Biochemist: The target is a MIP18 family-like domain-containing protein from Spirochaetota.

Target sequence: MASNYTEQELLDMLRTVEDPELGYSIVDLGLVYRAEQQGEWIEVDFTLTSPGCPIGEQIRTDIVLTLREKTGRNTIKASIVWDPMWTPDRASDEVRLDLGYPIW

Starting nanobody: ELQLVESGGGLVQAGGSLTVSCAASGFTFRVKYMGWSRQAPGKERELVAGILVTGYIYYADTVKGRFTISRDNAKNTLYLQMNSLKPEDTAMYYCARNESRGRRGSGDKKYWGQGTQVTVSG

Computed backbone of the complex, before any changes:
């Protein structure tokens, strides 16, 4: 039996996962590029604010554990991607202001 | 409390180079962002360059390739190296810092310096 989560429902679940250096939700930072259900699997593509950052595995683990807890599914796949490279334009207005990036 | 003091501004000929500095003194929390903005008379303030705590660096399109932002954490100082200066770069240059005071963003504290004037004559 498949529970069909929408992308927005998956993003809402992921909102509690934070970048540990910046302290913002990875969703509010715009780090989640794809969150979708593919049959029994839930797949997430996400990125980091800088390449080579050692926290990528920590964030990946947090995504998997969060979705397992909230969906009851073990079939979670989270992958780090770098294309396109992240820019602050992807973050919410409030996060951009906090980071000193102009929103005007 | 934290103070930011810019220095190194001045008058320079077009095509020349200048480095401005921003020294931070006082108590600090977790730094999230350090950067430079500028404001010319009669114009809106605009971003010049920034560094995120994660190492991400960004520049305004108008300065890419000519300006380089850097920091010296031991001296608690932020730098902006400006090369190939143009009259359009004439402005008051402000440094800024955003520090975490809480768990999530809304508790952050922003600091600005008083500015240092850069004037580029043609």
């Amino acid at each position: 039996m498949a529970s069909n989560y929408t992308e927005q429902e998956l993003l809402d679940m992921l909102r509690t996962v934070e970048d540990p250096e910046l302290g913002y939700s990875i969703v509010d930072l715009g780090l989640v590029y794809r969150a979708e259900q593919q049959g029994e699997w839930i797949e997430v593509d996400f990125t980091l604010t800088s390449p080579g950052c050692p926290i990528g595995e920590q964030i990946r683990t947090d995504i998997v554990l969060t979705l397992r807890e909230k969906t009851g599914r073990n079939t979670i796949k989270a992958s780090i991607v770098w294309d396109p490279m992240w820019t602050p334009d992807r973050a919410s207005d409030e996060v951009r202001l906090d980071l000193g990036y102009p929103i005007w | 409390e934290l103070q930011l003091v810019e220095s190194g501004g001045g008058l320079v000929q077009a095509g020349g180079s200048l480095t401005v500095s921003c020294a931070a003194s006082g108590f600090t929390f977790r730094v999230k962002y350090m950067g430079w903005s500028r404001q010319a008379p009669g114009k809106e303030r605009e971003l010049v360059a920034g560094i995120l705590v994660t190492g991400y660096i960004y520049y305004a399109d108008t300065v890419k390739g000519r300006f380089t932002i850097s920091r010296d954490n031991a001296k608690n100082t932020l730098y902006l190296q400006m090369n190939s200066l143009k009259p359009e770069d004439t402005a008051m240059y402000y440094c800024a810092r955003n520090e975490s005071r809480g768990r999530r963003g809304s508790g952050d504290k922003k600091y600005w310096g008083q500015g240092t004037q850069v004037t580029v004559s043609g």

Every structure and change in binding here is a prediction, not a measurement.

If you tried K110T, numbering sequentially along each chain, what would you anticipate for binding?

Structural biologist: A predicted decline. Lys110 in the binder's CDR3 hydrogen-bonds to the backbone of target Leu97 and rests against Asp98. Threonine is probably too short to do the same, and the variant has no reliable placement.

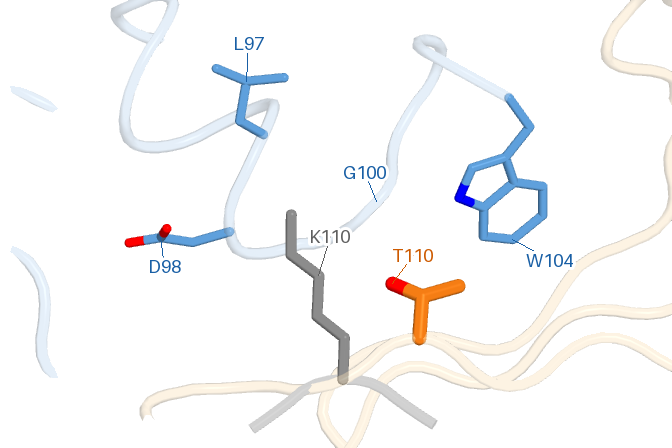
K110T beside target Leu97 and Asp98, with the old side chain gray, the new one orange and target residues blue. Only one of the repeated predictions is pictured each time, with dashes for its possible hydrogen bonds; the description keeps to bonds found in a majority of the models.

Biochemist: Should we expect Y56N to improve the binder?

Structural biologist: No, expect a decline. Tyr56 in CDR2 lies against target Thr49, Trp86 and Pro88. Asparagine leaves the binding mode uncertain, plausibly because a small amide cannot cover that largely nonpolar patch.

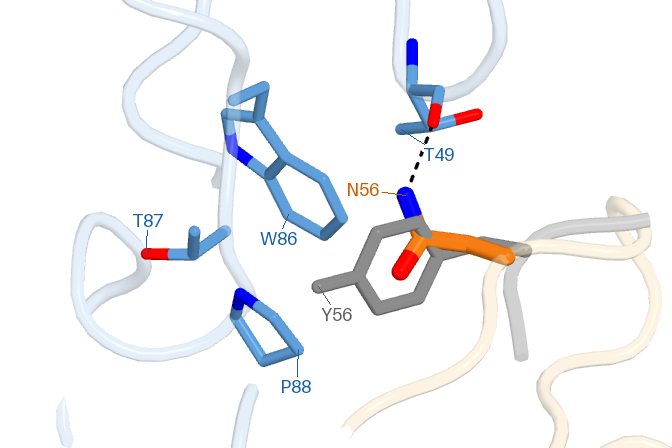
Y56N with target Thr49, Trp86 and Pro88.

Biochemist: How would G105K change engagement with the target?

Structural biologist: Predicted engagement is essentially unchanged. Gly105 in CDR3 only grazes target Tyr24 and Asp98, and lysine finds no lasting partner. Glycine stays.

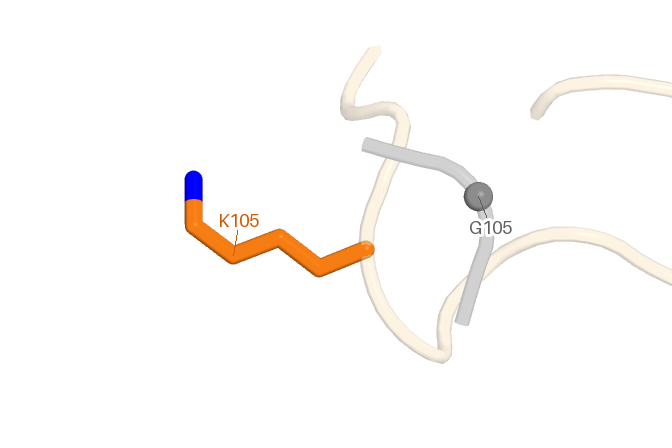
G105K, with the old binder laid onto the new pose.

Biochemist: What would you anticipate from Y33H?

Structural biologist: Weaker predicted binding. Tyr33 in CDR1 sits against target Leu99 and Gly100. The more polar histidine may suit that surface poorly, though its complex is too uncertain to show how.

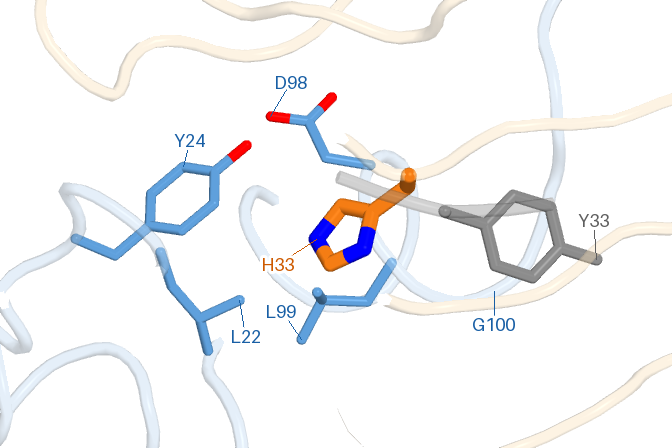
Y33H with target Asp98, Leu99 and Gly100.

Biochemist: Would Y56M be an improvement?

Structural biologist: No, expect a decline, with no dependable pose. Methionine is hydrophobic, but its flexible chain probably cannot replace a flat ring against target Trp86 and Pro88.

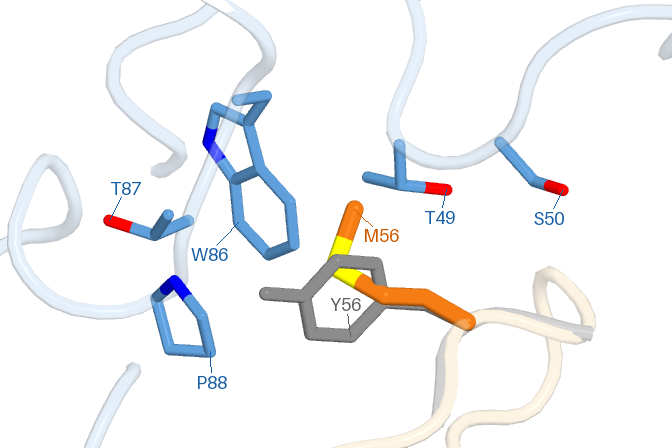
Y56M laid onto the earlier pose, near target Thr49, Trp86 and Pro88.

Biochemist: What does K32W do to engagement?

Structural biologist: It is predicted to weaken it. Lys32 in CDR1 lies along target Leu22 and Tyr24, hydrogen-bonding to Tyr24 and the Leu22 backbone. A bulky indole is unlikely to reproduce those bonds, and the variant's position is unresolved.

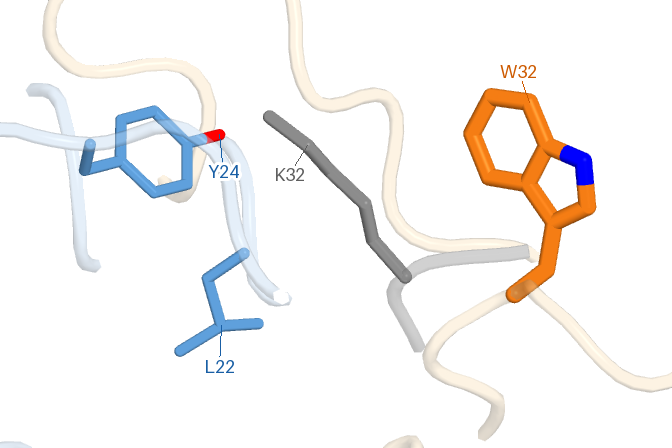
K32W laid onto the earlier pose, near target Leu22 and Tyr24.

Biochemist: If you tried T54F, what would you expect?

Structural biologist: A decline in modelled binding. Thr54 in CDR2 nestles among target Glu21, Leu22 and Thr49, hydrogen-bonding to the last. Phenylalanine lacks the hydroxyl and may crowd the site; no convincing complex emerges.

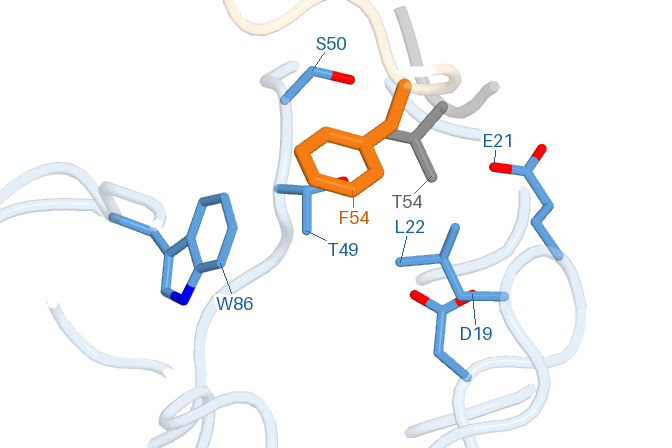
T54F with target Glu21, Leu22 and Thr49.

Biochemist: Should K32A improve things?

Structural biologist: No, expect a decline, again with an uncertain pose. Alanine cannot make lysine's side-chain bonds to target Leu22 and Tyr24. Since tryptophan also loses ground, the position seems to need lysine's slender reach and charged tip.

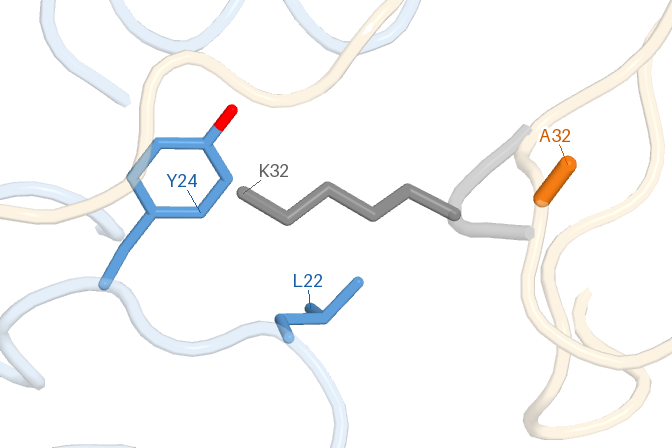
K32A laid onto the earlier pose, near target Leu22 and Tyr24.

Biochemist: How would R103H affect engagement?

Structural biologist: It stays about the same in the prediction. Arg103 in CDR3 merely brushes target Gly23, and histidine makes no consistent contact, so little seems at stake. The working design remains the starting sequence.

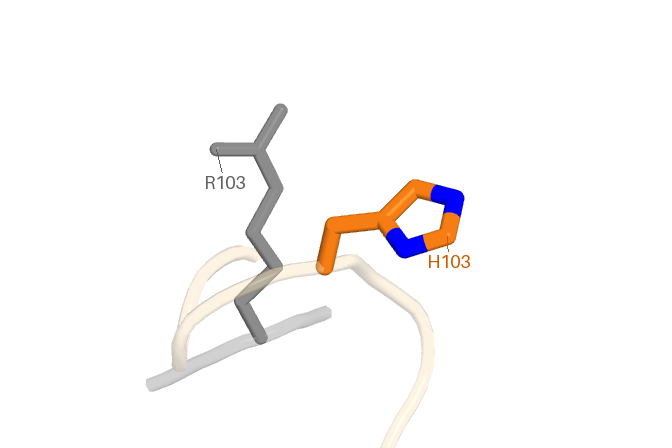
Close-up of R103H in the binder.

Biochemist: What outcome would you anticipate for N98T?

Structural biologist: A predicted improvement, and this becomes the working design. At binder position 98, in CDR3, both residues hydrogen-bond to the backbone of the target's Asp98, while binder Lys32 loses its bond to target Tyr24. Those contacts don't explain the gain; perhaps branched threonine steadies the loop.

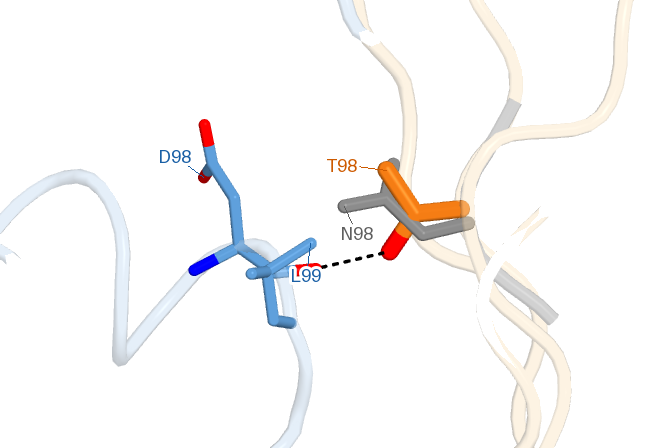
N98T with target Asp98 and Leu99.

Biochemist: On that background, should Y56N help?

Structural biologist: No, expect a large decline. Binder Tyr56 still covers target Thr49, Trp86 and Pro88, and asparagine again gives no trustworthy arrangement. The ring appears to matter on both backgrounds.

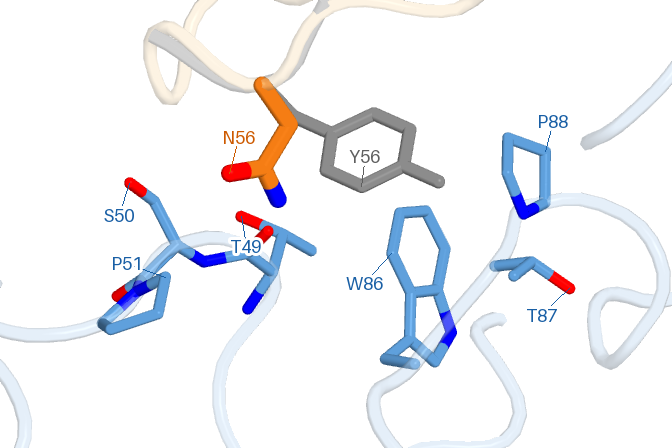
Y56N laid onto the earlier pose, near target Thr49, Trp86 and Pro88.

Biochemist: How would Y56K change engagement?

Structural biologist: It sharply weakens predicted engagement. The pose is unsettled, but lysine would replace the aromatic face with a charge, probably unwelcome beside target Trp86 and Pro88.

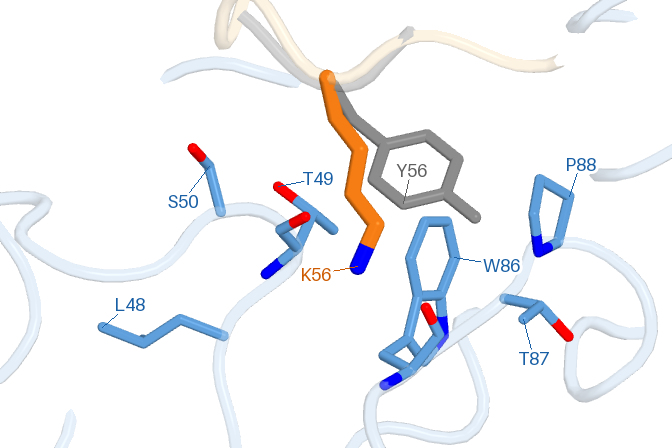
Y56K laid onto the earlier pose, near target Thr49, Trp86 and Pro88.

Biochemist: What would you anticipate from Y33L?

Structural biologist: Better predicted binding, so the mutation joins the working design. Leucine keeps tyrosine's contact with target Leu99 but gives up Gly100, and the binder shifts. Its Lys32 now meets target Leu99, its Tyr56 reaches Thr87, and its Thr98 hydrogen-bonds to the Leu99 backbone. In exchange, binder Leu47, Tyr56 and Tyr58 lose contact with target Tyr101, Thr49 and Pro88, respectively. Given histidine's decline, the benefit may come from being both smaller and nonpolar.

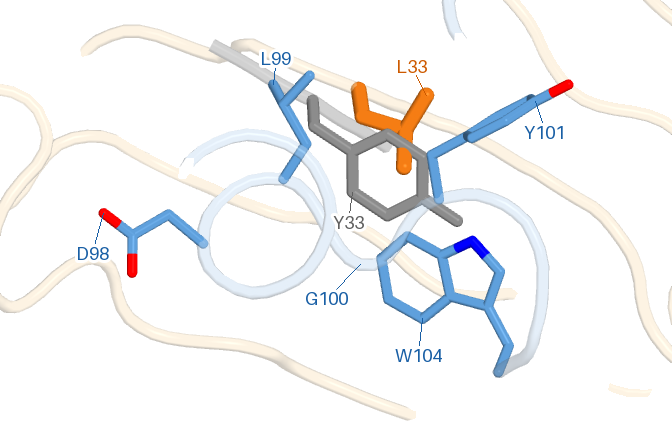
Y33L with target Leu99, Gly100, Tyr101 and Trp104.

Biochemist: Should we expect V53N to improve the binder?

Structural biologist: No, expect a steep decline. Val53 in CDR2 leans on target Leu22. A polar amide is presumably a poor partner for that leucine, and the variant cannot be placed with confidence.

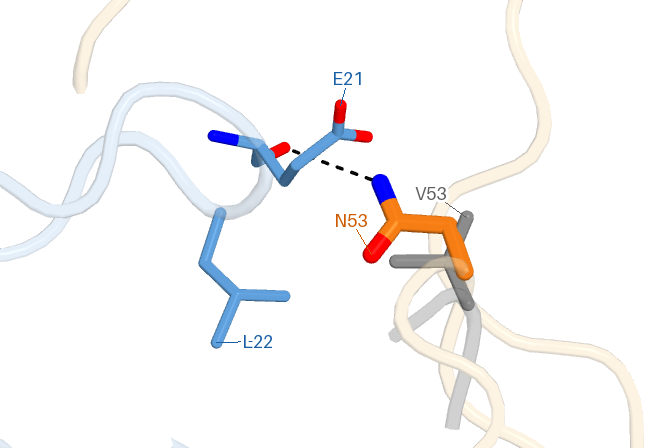
V53N with target Glu21 and Leu22.

Biochemist: How would D108A alter engagement?

Structural biologist: It greatly strengthens predicted engagement and is carried forward. Asp108 in CDR3 hydrogen-bonds to target Tyr24, but in the starting model it also sits near the target's negatively charged Asp98. Alanine instead rests against Asp98 and hydrogen-bonds to it through its own backbone, so relief of charge repulsion is a likely explanation. Elsewhere, the backbone of binder Thr54 gains a bond to target Ser50, while binder Lys110 loses one to the Asp98 backbone.

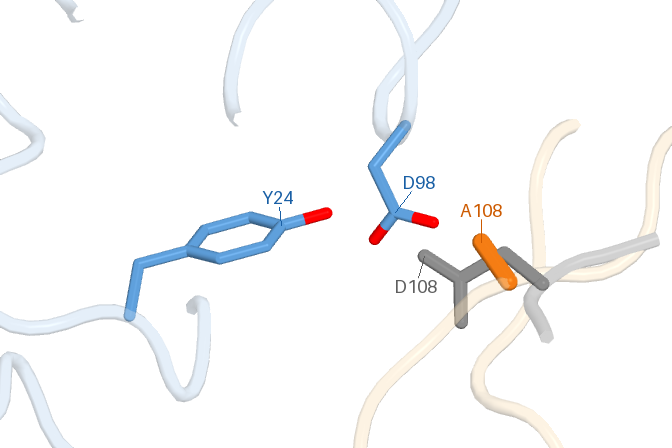
D108A with target Tyr24 and Asp98.

Biochemist: If you tried Y56W, what would you expect?

Structural biologist: A predicted decline, so tyrosine stays. Tryptophan retains the contacts with target Trp86, Thr87 and Pro88, adds Tyr101, and hydrogen-bonds to the Trp86 backbone. However, binder Lys110 loses contact with target Trp104. The larger ring may disturb the wider fit, but its own contacts don't explain the result.

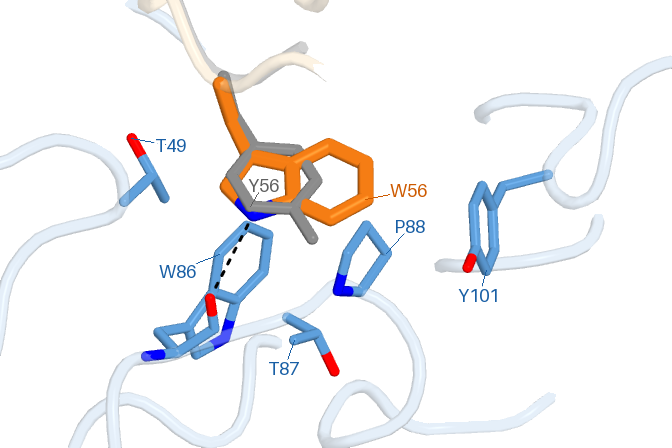
Y56W with target Trp86, Thr87, Pro88 and Tyr101.

Biochemist: Would R30H improve the binder?

Structural biologist: No, expect no meaningful change. Arg30 in CDR1 hydrogen-bonds to the backbone of target Pro20, whereas histidine has no stable partner. Binder Thr54 also loses its bond to target Ser50. Gains in CDR3 may compensate: Arg104 forms a salt bridge with target Glu18, and the backbones of Gly105 and Gly107 bond to target Gly23 and Asp98, respectively. The working design keeps arginine.

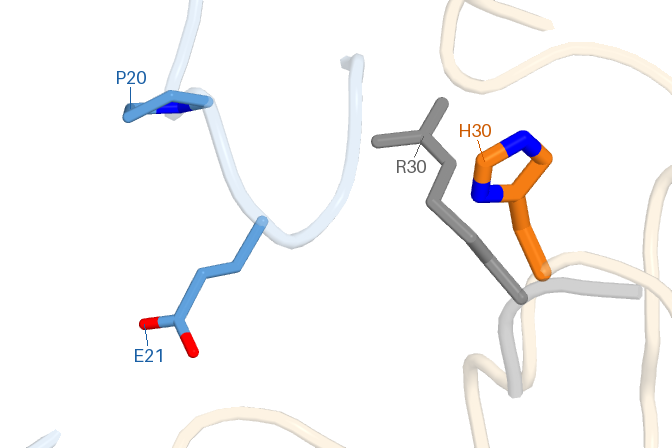
R30H with target Pro20 and Glu21.

Biochemist: Which variant ranks best overall?

Structural biologist: The one combining Y33L, N98T and D108A. It is predicted to bind far better than the start, with a confidently modelled interface.

Its sequence: ELQLVESGGGLVQAGGSLTVSCAASGFTFRVKLMGWSRQAPGKERELVAGILVTGYIYYADTVKGRFTISRDNAKNTLYLQMNSLKPEDTAMYYCARTESRGRRGSGAKKYWGQGTQVTVSG

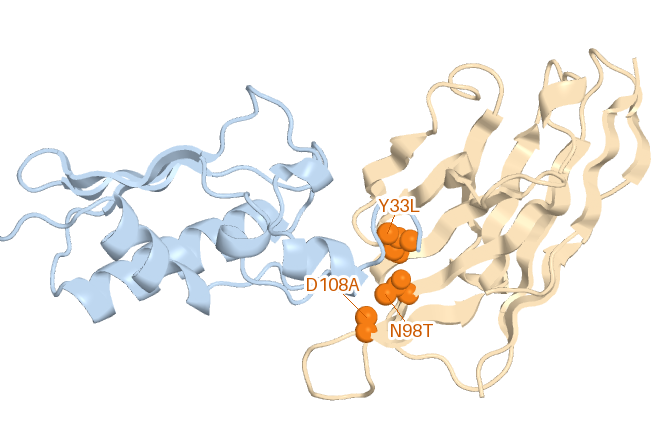
The whole final complex, with the target pale blue, the binder pale orange and the side chains changed by Y33L, N98T and D108A as orange spheres.

Biochemist: What does this target want from a binder?

Structural biologist: The predictions favor well-fitted nonpolar contacts supported by hydrogen bonds. In CDR2, that means hydrophobic Val53 against target Leu22, small Thr54 bonding to target Thr49, and Tyr56 over target Trp86 and Pro88. Tyrosine outranks polar, charged, flexible and larger aromatic replacements there.

They also favor compact side chains at binder positions 33 and 98, where leucine and threonine meet target Leu99 and Trp104. Binder Leu47, Tyr58, Ala96 and Trp112 extend the interface along target Tyr101 to Trp104, although no variant tests them.

Around target Asp98, the preference is for neutral Ala108 and two long binder lysines: Lys32, which forms a salt bridge with it in the final model, and Lys110, which reaches the neighboring Leu97 backbone. Binder positions 30, 103 and 105 tolerate the mutations tried. The predictions argue against shortening those lysines, placing an acid at 108, adding bulk at 32, 54 or 56, or making 33 or 53 more polar.